Target, a putative bacterial pre-16S rRNA nuclease: MKYLGIDYGTRRLGLAVSGELDFSYPLAVIENTETLLSDIEKICKDNKIESIVIGESKDFAQNDNEIMTEVREFKAKLEESLGLPVHLHPEFLTSMEAERLQGSNSLNDASAAALILKSYLDTINNKNNNI

Starting minibinder, 85 residues: SKEMKEFKEVIEKVMIKYGVDATPEQLVKGAIEESKGYSEEVKKLVDEAIEKADKYSKENPDLSPPQVLGMAVEETEKEYLRKLQ

Here is the predicted structure of the unmutated complex.
């Protein structure tokens, strides 16, 4: 099953893709504009995406109501338009892993999406193992 | 297999480190350097993926270096699994 990982932002989205189950990599950074939904639809078709994972922030409770509202609306639009499953996945651990891999430099948006997707796939693999 | 999992982890770390703007040189040098802590089988898989990525970049000038390397990793895995049969 091929997945698209999304690091959702009000101005830009970082995108990543998975191969078979346990390999993910940065794909693109796109603008959050009026064409966002059609841009994502094209990317999903071109990359044969079967499921989507969107990062869910847990570190800013006071401000996450606005961005999480956008995220939930975007999720609903994707599910309706594409007919694909869309999952929210917490991204708090991915920031620490990204810093380890990139050093002290800022994380690229698409690399953040790849870490979100990797974390999600790891969670699925652990649940399937029941251990 | 352990070696295939380690090979994919090596490439994944490098691609995440450099992001979508990664150059072919960054990916090649990064993958070789990252593989130094691994077995000769892992290093061989890395070399095979690099060779495939070079071929695919010439055949697909519109694809980014990360996309080309991602294709190369997938094909390397398919060939590896066929050889085990």
């Amino acid at each position: 099953m091929k997945y698209l990982g999304i690091d959702y932002g009000t101005r830009r989205l970082g995108l990543a893709v998975s191969g078979e189950l346990d390999f993910s990599y940065p794909l693109a950074v796109i603008e959050n504009t009026e064409t966002l939904l059609s841009d994502i639809e094209k990317i999903c078709k071109d990359n044969k995406i079967e499921s989507i994972v969107i990062g869910e922030s847990k570190d800013f409770a006071q401000n996450d109501n606005e961005i999480m509202t956008e995220v939930r609306e975007f999720k609903a639009k994707l599910e309706e338009s594409l007919g694909l499953p869309v999952h929210l996945h917490p991204e708090f651990l991915t920031s620490m892993e990204a810093e380890r891999l990139q050093g002290s430099n800022s994380l690229n948006d698409a690399s953040a999406a790849a870490l979100i997707l990797k974390s999600y796939l790891d969670t699925i693999n652990n649940k399937n193992n029941n251990i | 297999s352990k070696e295939m999992k380690e090979f994919k982890e090596v490439i994944e770390k490098v691609m995440i480190k450099y992001g979508v703007d990664a150059t072919p040189e960054q990916l090649v040098k990064g993958a070789i350097e990252e593989s130094k802590g691994y077995s000769e089988e892992v290093k061989k898989l890395v070399d095979e993926a690099i060779e495939k990525a070079d071929k695919y970049s010439k055949e697909n000038p519109d694809l980014s270096p990360p996309q080309v390397l991602g294709m190369a990793v997938e094909e390397t895995e398919k060939e590896y699994l066929r050889k085990l049969q």

The site centers on the target's loop G19 to F23 and strand S24 to A28, along with residues from L101 to K118, mostly helical. All structures and outcomes here are a model's predictions, not laboratory measurements. Each trial is compared with the parent sequence, the best design up to that point. Residues belong to the binder unless marked as the target's.

Q: In helix 1, K8 rests on target F23, while I16 meets target A114 and L115 and makes backbone hydrogen bonds to target Q102 and S111. What does K8->E/I16->K do?

A: Predicted affinity decreases sharply, and the model finds no reliable placement. Burying a charge at position 16 may be costly, though the charge reversal at 8 could contribute.

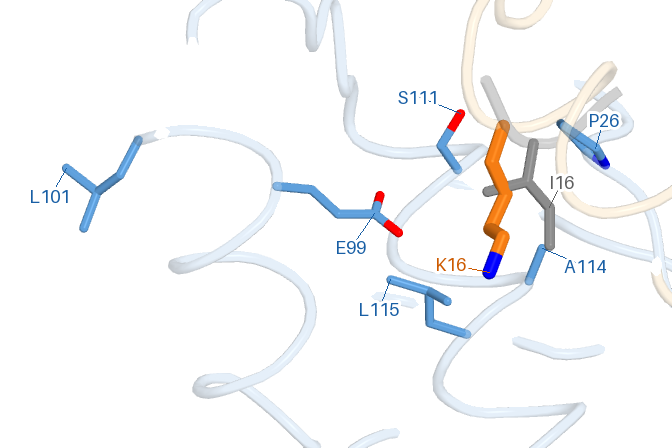
I16->K near target S111, A114 and L115, with the old side chain gray, the new one orange and target residues blue. These views use one predicted model apiece and draw its polar contacts as dashes; the text counts only contacts that most of the models share.

Q: V73, in helix 4, lies against target F23. What about V73->I?

A: The swap is predicted to impair binding. Isoleucine meets the same ring, so the contacts do not explain the loss.

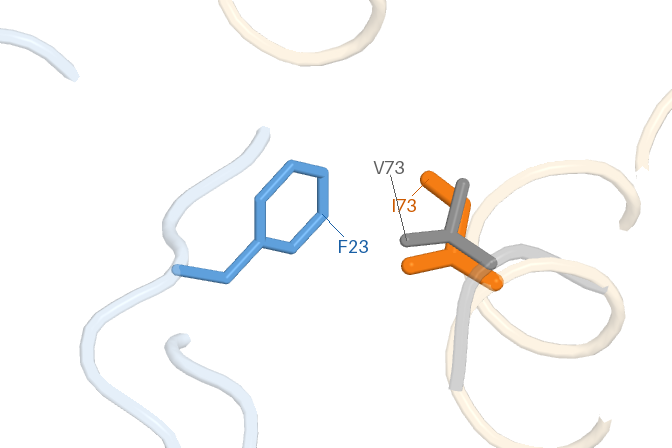
V73->I beside target F23.

Q: P66, in helix 4, grazes target Y25 and P26. How does P66->V fare?

A: It is predicted to be neutral. Valine sits more fully against both residues without apparent benefit, and the parent stays.

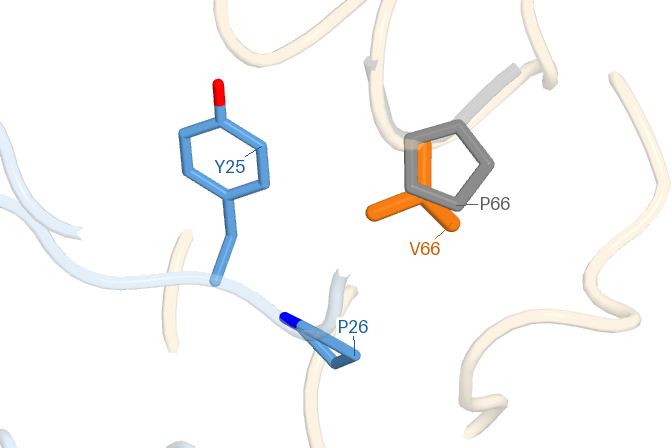
P66->V with target Y25 and P26.

Q: E12, in helix 1, touches target F23, hydrogen-bonds to the target S24 backbone and forms a salt bridge with target K118. Loop residue G19 skims target P26, N108 and S111, and E74, in helix 4, skims target G19. What follows from E12->D/G19->L/E74->I?

A: A large decrease in predicted affinity. D12 keeps the salt bridge but loses target F23 and S24, perhaps because it is shorter. L19 reaches target P26 and L107, and I74 meets target L21, but the binder shifts and K8 and Q67 lose contacts.

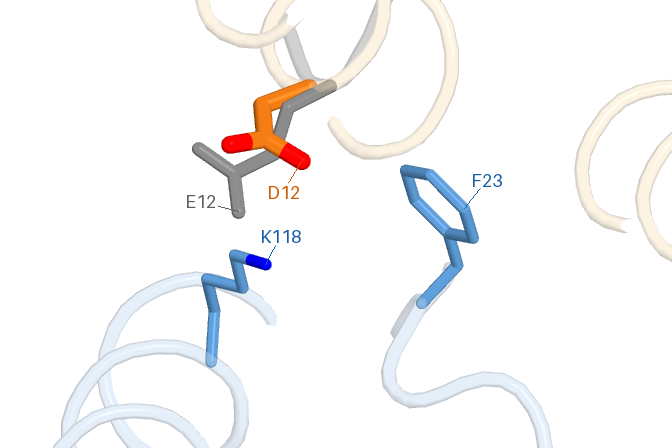
E12->D with target F23 and K118, the old binder overlaid on the new pose.

Q: M15, in helix 1, contacts target F23 and Y25, and loop residue V20 covers target P26 to A28. What is the effect of M15->F/V20->M?

A: The pair is predicted to be deleterious. F15 adds target P26 and M20 adds target A110, but E12 loses its bond to target S24, and I16 loses its links to target S111 and A114. The extra bulk may unseat helix 1.

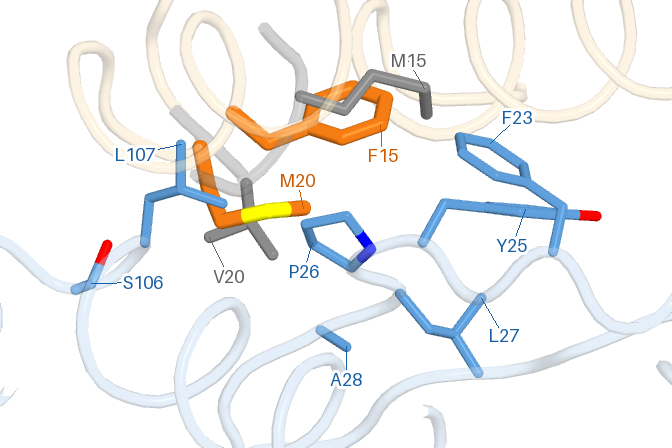
M15->F/V20->M with target F23 and Y25 to A28.

Q: K8 and I11, in helix 1, both touch target F23, and V20 lies over the target strand. What happens with K8->T/I11->T/V20->T?

A: Predicted affinity decreases. T8 still reaches target F23, but T11 loses it, and T20 gives up target L27. Small, polar threonines probably cover these nonpolar surfaces less well.

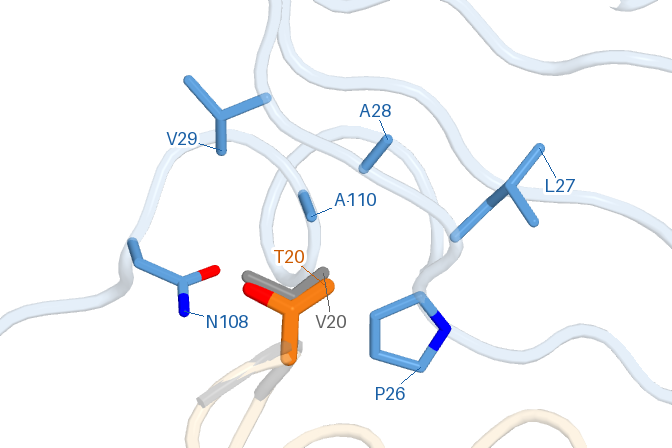
V20->T with target P26, L27 and A28.

Q: I16 sits against target A114 and L115, while G19 and E74 only brush the target. How does I16->M/G19->D/E74->K turn out?

A: It is predicted to impair binding severely, leaving no dependable model of the complex. Losing the branched isoleucine or the flexible glycine could matter, but neither swap is isolated.

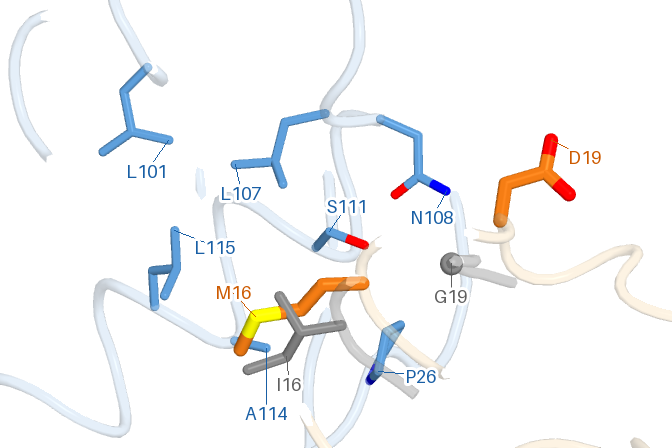
I16->M/G19->D near target P26, S111, A114 and L115.

Q: E12 links target F23, S24 and K118. What does E12->V do alone?

A: Predicted affinity falls. Valine retains target F23 but forms neither the hydrogen bond nor the salt bridge, suggesting that glutamate's carboxylate is valuable here.

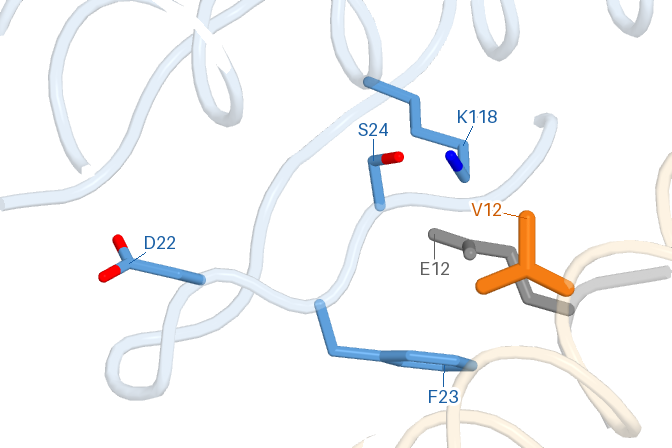
E12->V with target F23, S24 and K118.

Q: M15 contacts target F23 and Y25, which G70 in helix 4 only approaches. K17, in helix 1, grazes target Q102. What comes of M15->L/K17->S/G70->W?

A: The combination is predicted to be deleterious. W70 engages both rings, but L15 loses target F23, and S17 remains peripheral. Tryptophan may be too large for the space, or methionine's reach may be missed.

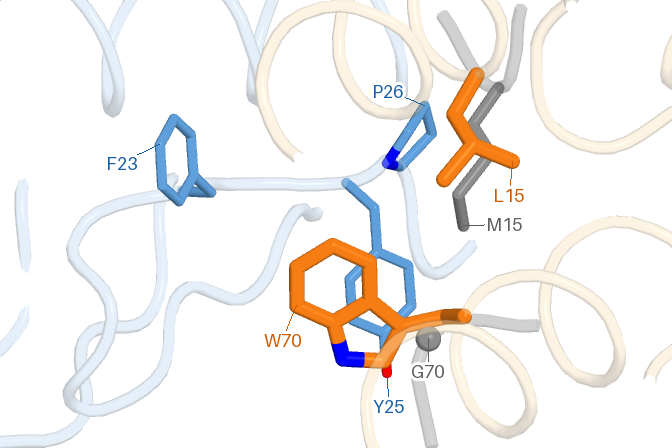
M15->L/G70->W with target F23, Y25 and P26.

Q: E3, in helix 1, has no lasting target contact, and G70 lies just short of target F23 and Y25. What about E3->D/G70->A?

A: Predicted affinity increases, and this becomes the parent sequence. A70 meets target Y25, while D3 stays off the interface. Alanine plausibly fills a small gap and steadies the helix, although the swaps are not tested separately.

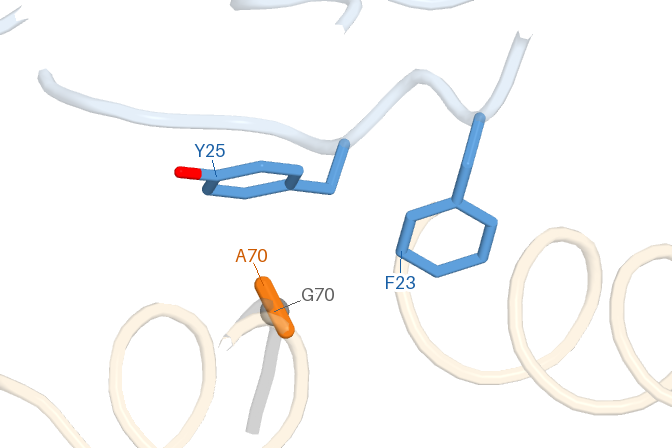
G70->A with target F23 and Y25.

Q: G19 skims target P26, Q102 and S111, while E74 and E77, in helix 4, now touch target L21. What does G19->Y/E74->D/E77->A bring?

A: It is predicted to impair binding. Y19 meets target P26, N108 and A110 and bonds to the target L27 backbone. D74 bonds to the target E20 backbone, and A77 keeps target L21. However, the binder moves, and E12, M15 and V20 each lose a contact, possibly to make room for tyrosine.

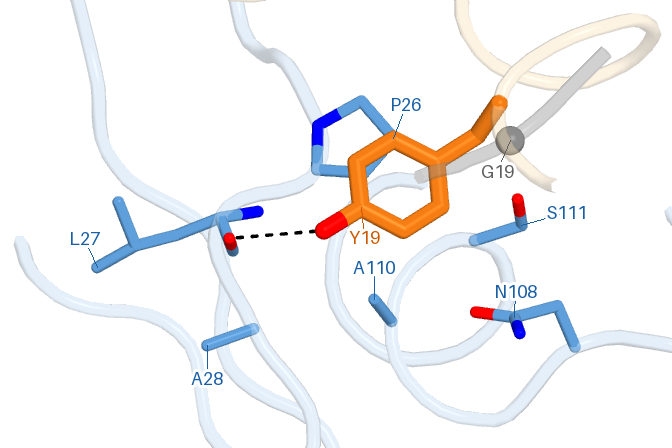
G19->Y with target P26, L27, N108 and A110.

Q: V20 covers target P26, L27 and A28. How does V20->P fare?

A: This swap is predicted to improve binding and is carried forward. Proline keeps those contacts and adds target N108 and A110. Its compact, nonpolar ring likely fits between the target's strand and helix while stiffening the binder loop.

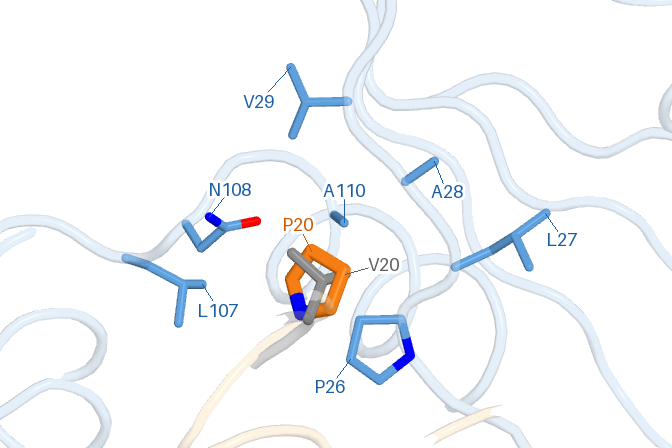
V20->P with target P26 to A28, N108 and A110.

Q: E12 joins target F23, S24 and K118, G19 brushes target P26 and S111, and V73 contacts target F23. What is the result of E12->V/G19->Q/V73->I?

A: Predicted affinity drops steeply, and the binder cannot be placed with confidence. E12->V and V73->I were each unfavorable alone, and replacing the glycine may compound the loss.

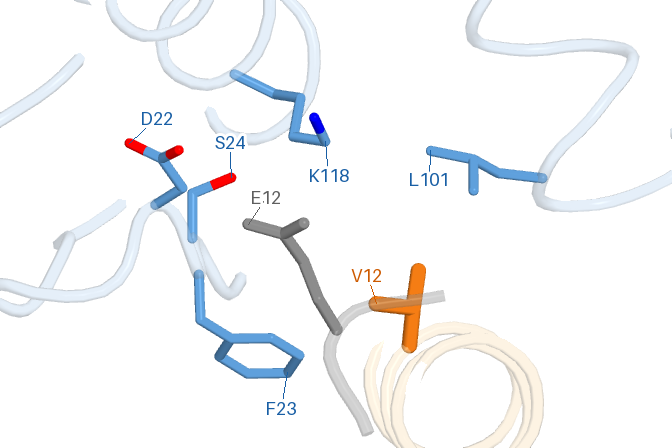
E12->V with target F23, S24 and K118.

Q: In helix 4, V73 touches target F23, while L69 and E74 have no consistent target partner in this parent. What happens with L69->M/V73->I/E74->D?

A: The set is predicted to be beneficial and becomes the parent sequence. I73 stays on target F23, and M69 remains off the interface. D74 contacts target E20 and F23 and bonds to the target E20 backbone, despite the nearby like charge. K8 trades target L21 and F23 for a salt bridge with target D22, and Q67 gains target Y25. Since V73->I was unfavorable alone, D74 is a plausible contributor, but no trial isolates it.

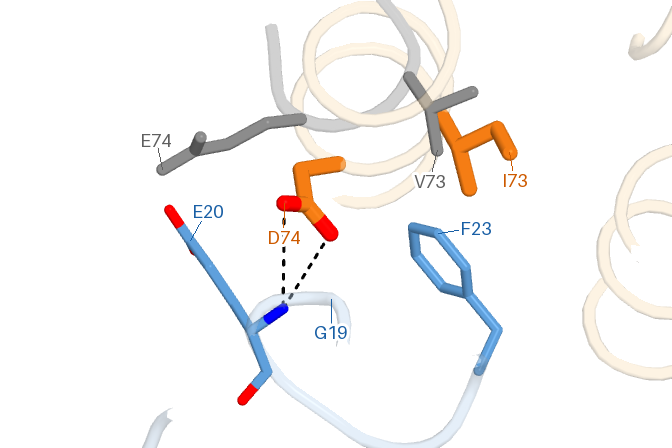
V73->I/E74->D with target G19, E20 and F23.

Q: E12 engages target F23, S24 and K118, P66 grazes target Y25 and P26, and E77 rests on target L21. What about E12->S/P66->G/E77->L?

A: Predicted affinity decreases. S12 keeps only target F23, G66 loses touch, and L77 stays on target L21. K8 loses its salt bridge, and Q67 leaves the target strand. Removing E12's polar bonds is a likely factor, as with valine.

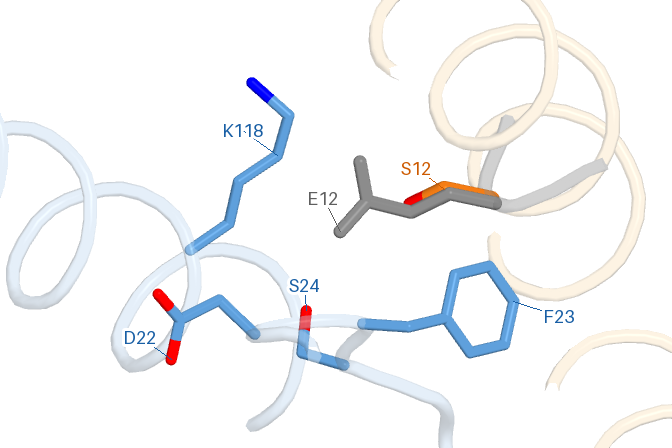
E12->S with target F23, S24 and K118.

Q: G19 skims target P26 and S111, and P20 nestles among target P26 to A28, N108 and A110. What does G19->F/P20->Y do?

A: It is predicted to be strongly deleterious, with no trustworthy binding arrangement. Adjacent aromatics probably overfill this space or reshape the loop.

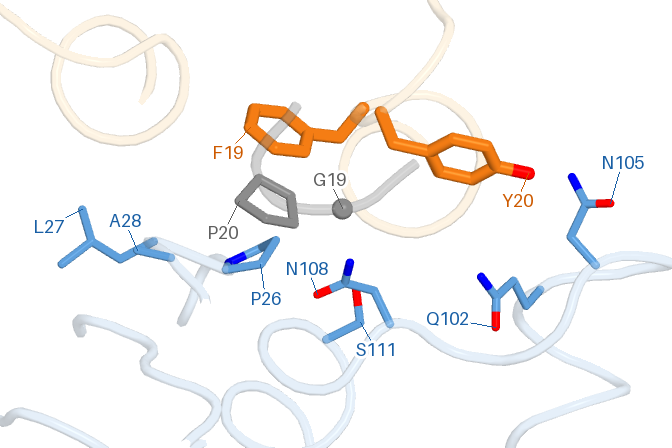
G19->F/P20->Y overlaid on the earlier pose, with target P26 to A28, N108 and S111.

Q: P66 brushes target Y25 and P26, and K78, in helix 4, forms a salt bridge with target E20. How does P66->V/K78->R compare?

A: Predicted affinity is essentially unchanged, so the parent stays. Arginine preserves the positive charge and the bridge. V66 gains target Y25 as Q67 loses it, perhaps an even exchange.

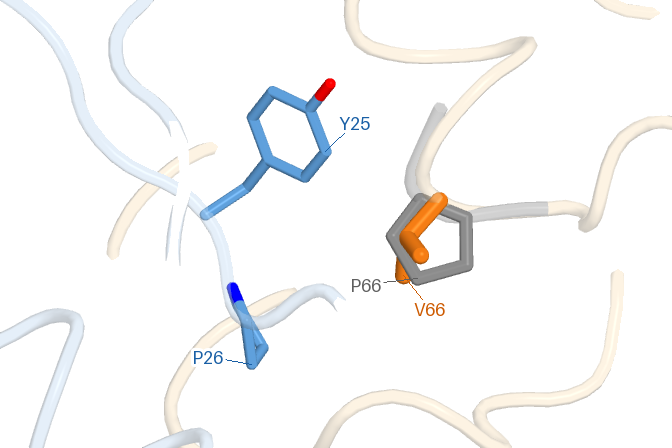
P66->V with target Y25 and P26.

Q: Loop residue Y38 makes no regular target contact, and P66 lies at the edge of target Y25 and P26. What follows from Y38->K/P66->V?

A: The pair is predicted to be neutral and is not kept. K38 is also off the interface, and V66 again takes over target Y25 from Q67.

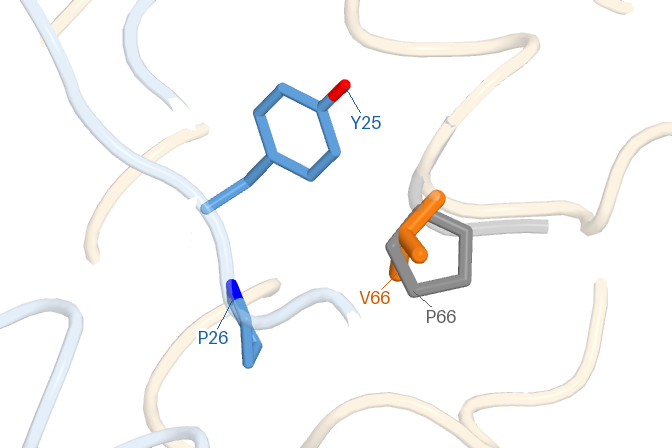
P66->V beside target Y25 and P26.

The best design carries E3->D/V20->P/L69->M/V73->I/E74->D/G70->A. Its interface is confidently modelled, and its predicted affinity is far above that of the start.

Final sequence: SKDMKEFKEVIEKVMIKYGPDATPEQLVKGAIEESKGYSEEVKKLVDEAIEKADKYSKENPDLSPPQVMAMAIDETEKEYLRKLQ

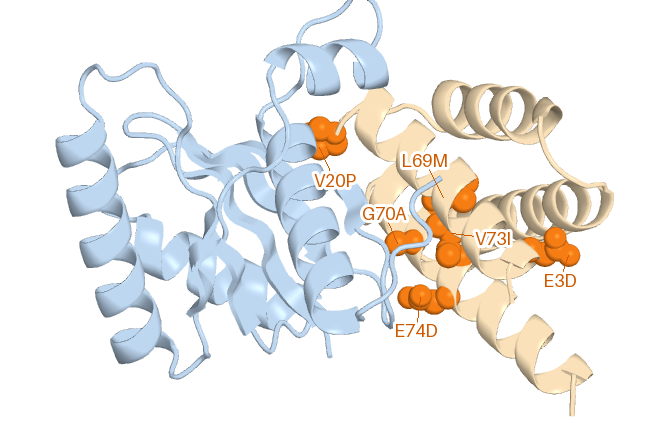
The final complex, with the target pale blue, the binder pale orange and side chains that differ from the start as orange spheres.

Against this target, the predictions favor nonpolar cover for target F23 and Y25, supplied by M15, a small A70 and an aliphatic residue at 73, with Q67 along the target strand. They favor a compact proline at 20 against target P26 to A28, N108 and A110, and isoleucine at 16 against target A114 and L115. Position 12 suits glutamate, which reaches both target S24 and K118. Around the target loop, K8 and K78 pair with target D22 and E20, D74 bonds to the backbone, and E77 rests on target L21.

The predictions argue against shortening or neutralizing E12. Replacing G19 or I16, or adding bulky side chains at 15, 20 or 70, also looks unfavorable, though these were only tried in combinations. Position 66 accepts proline or valine. Extra contacts are not enough in themselves, especially when they displace existing ones.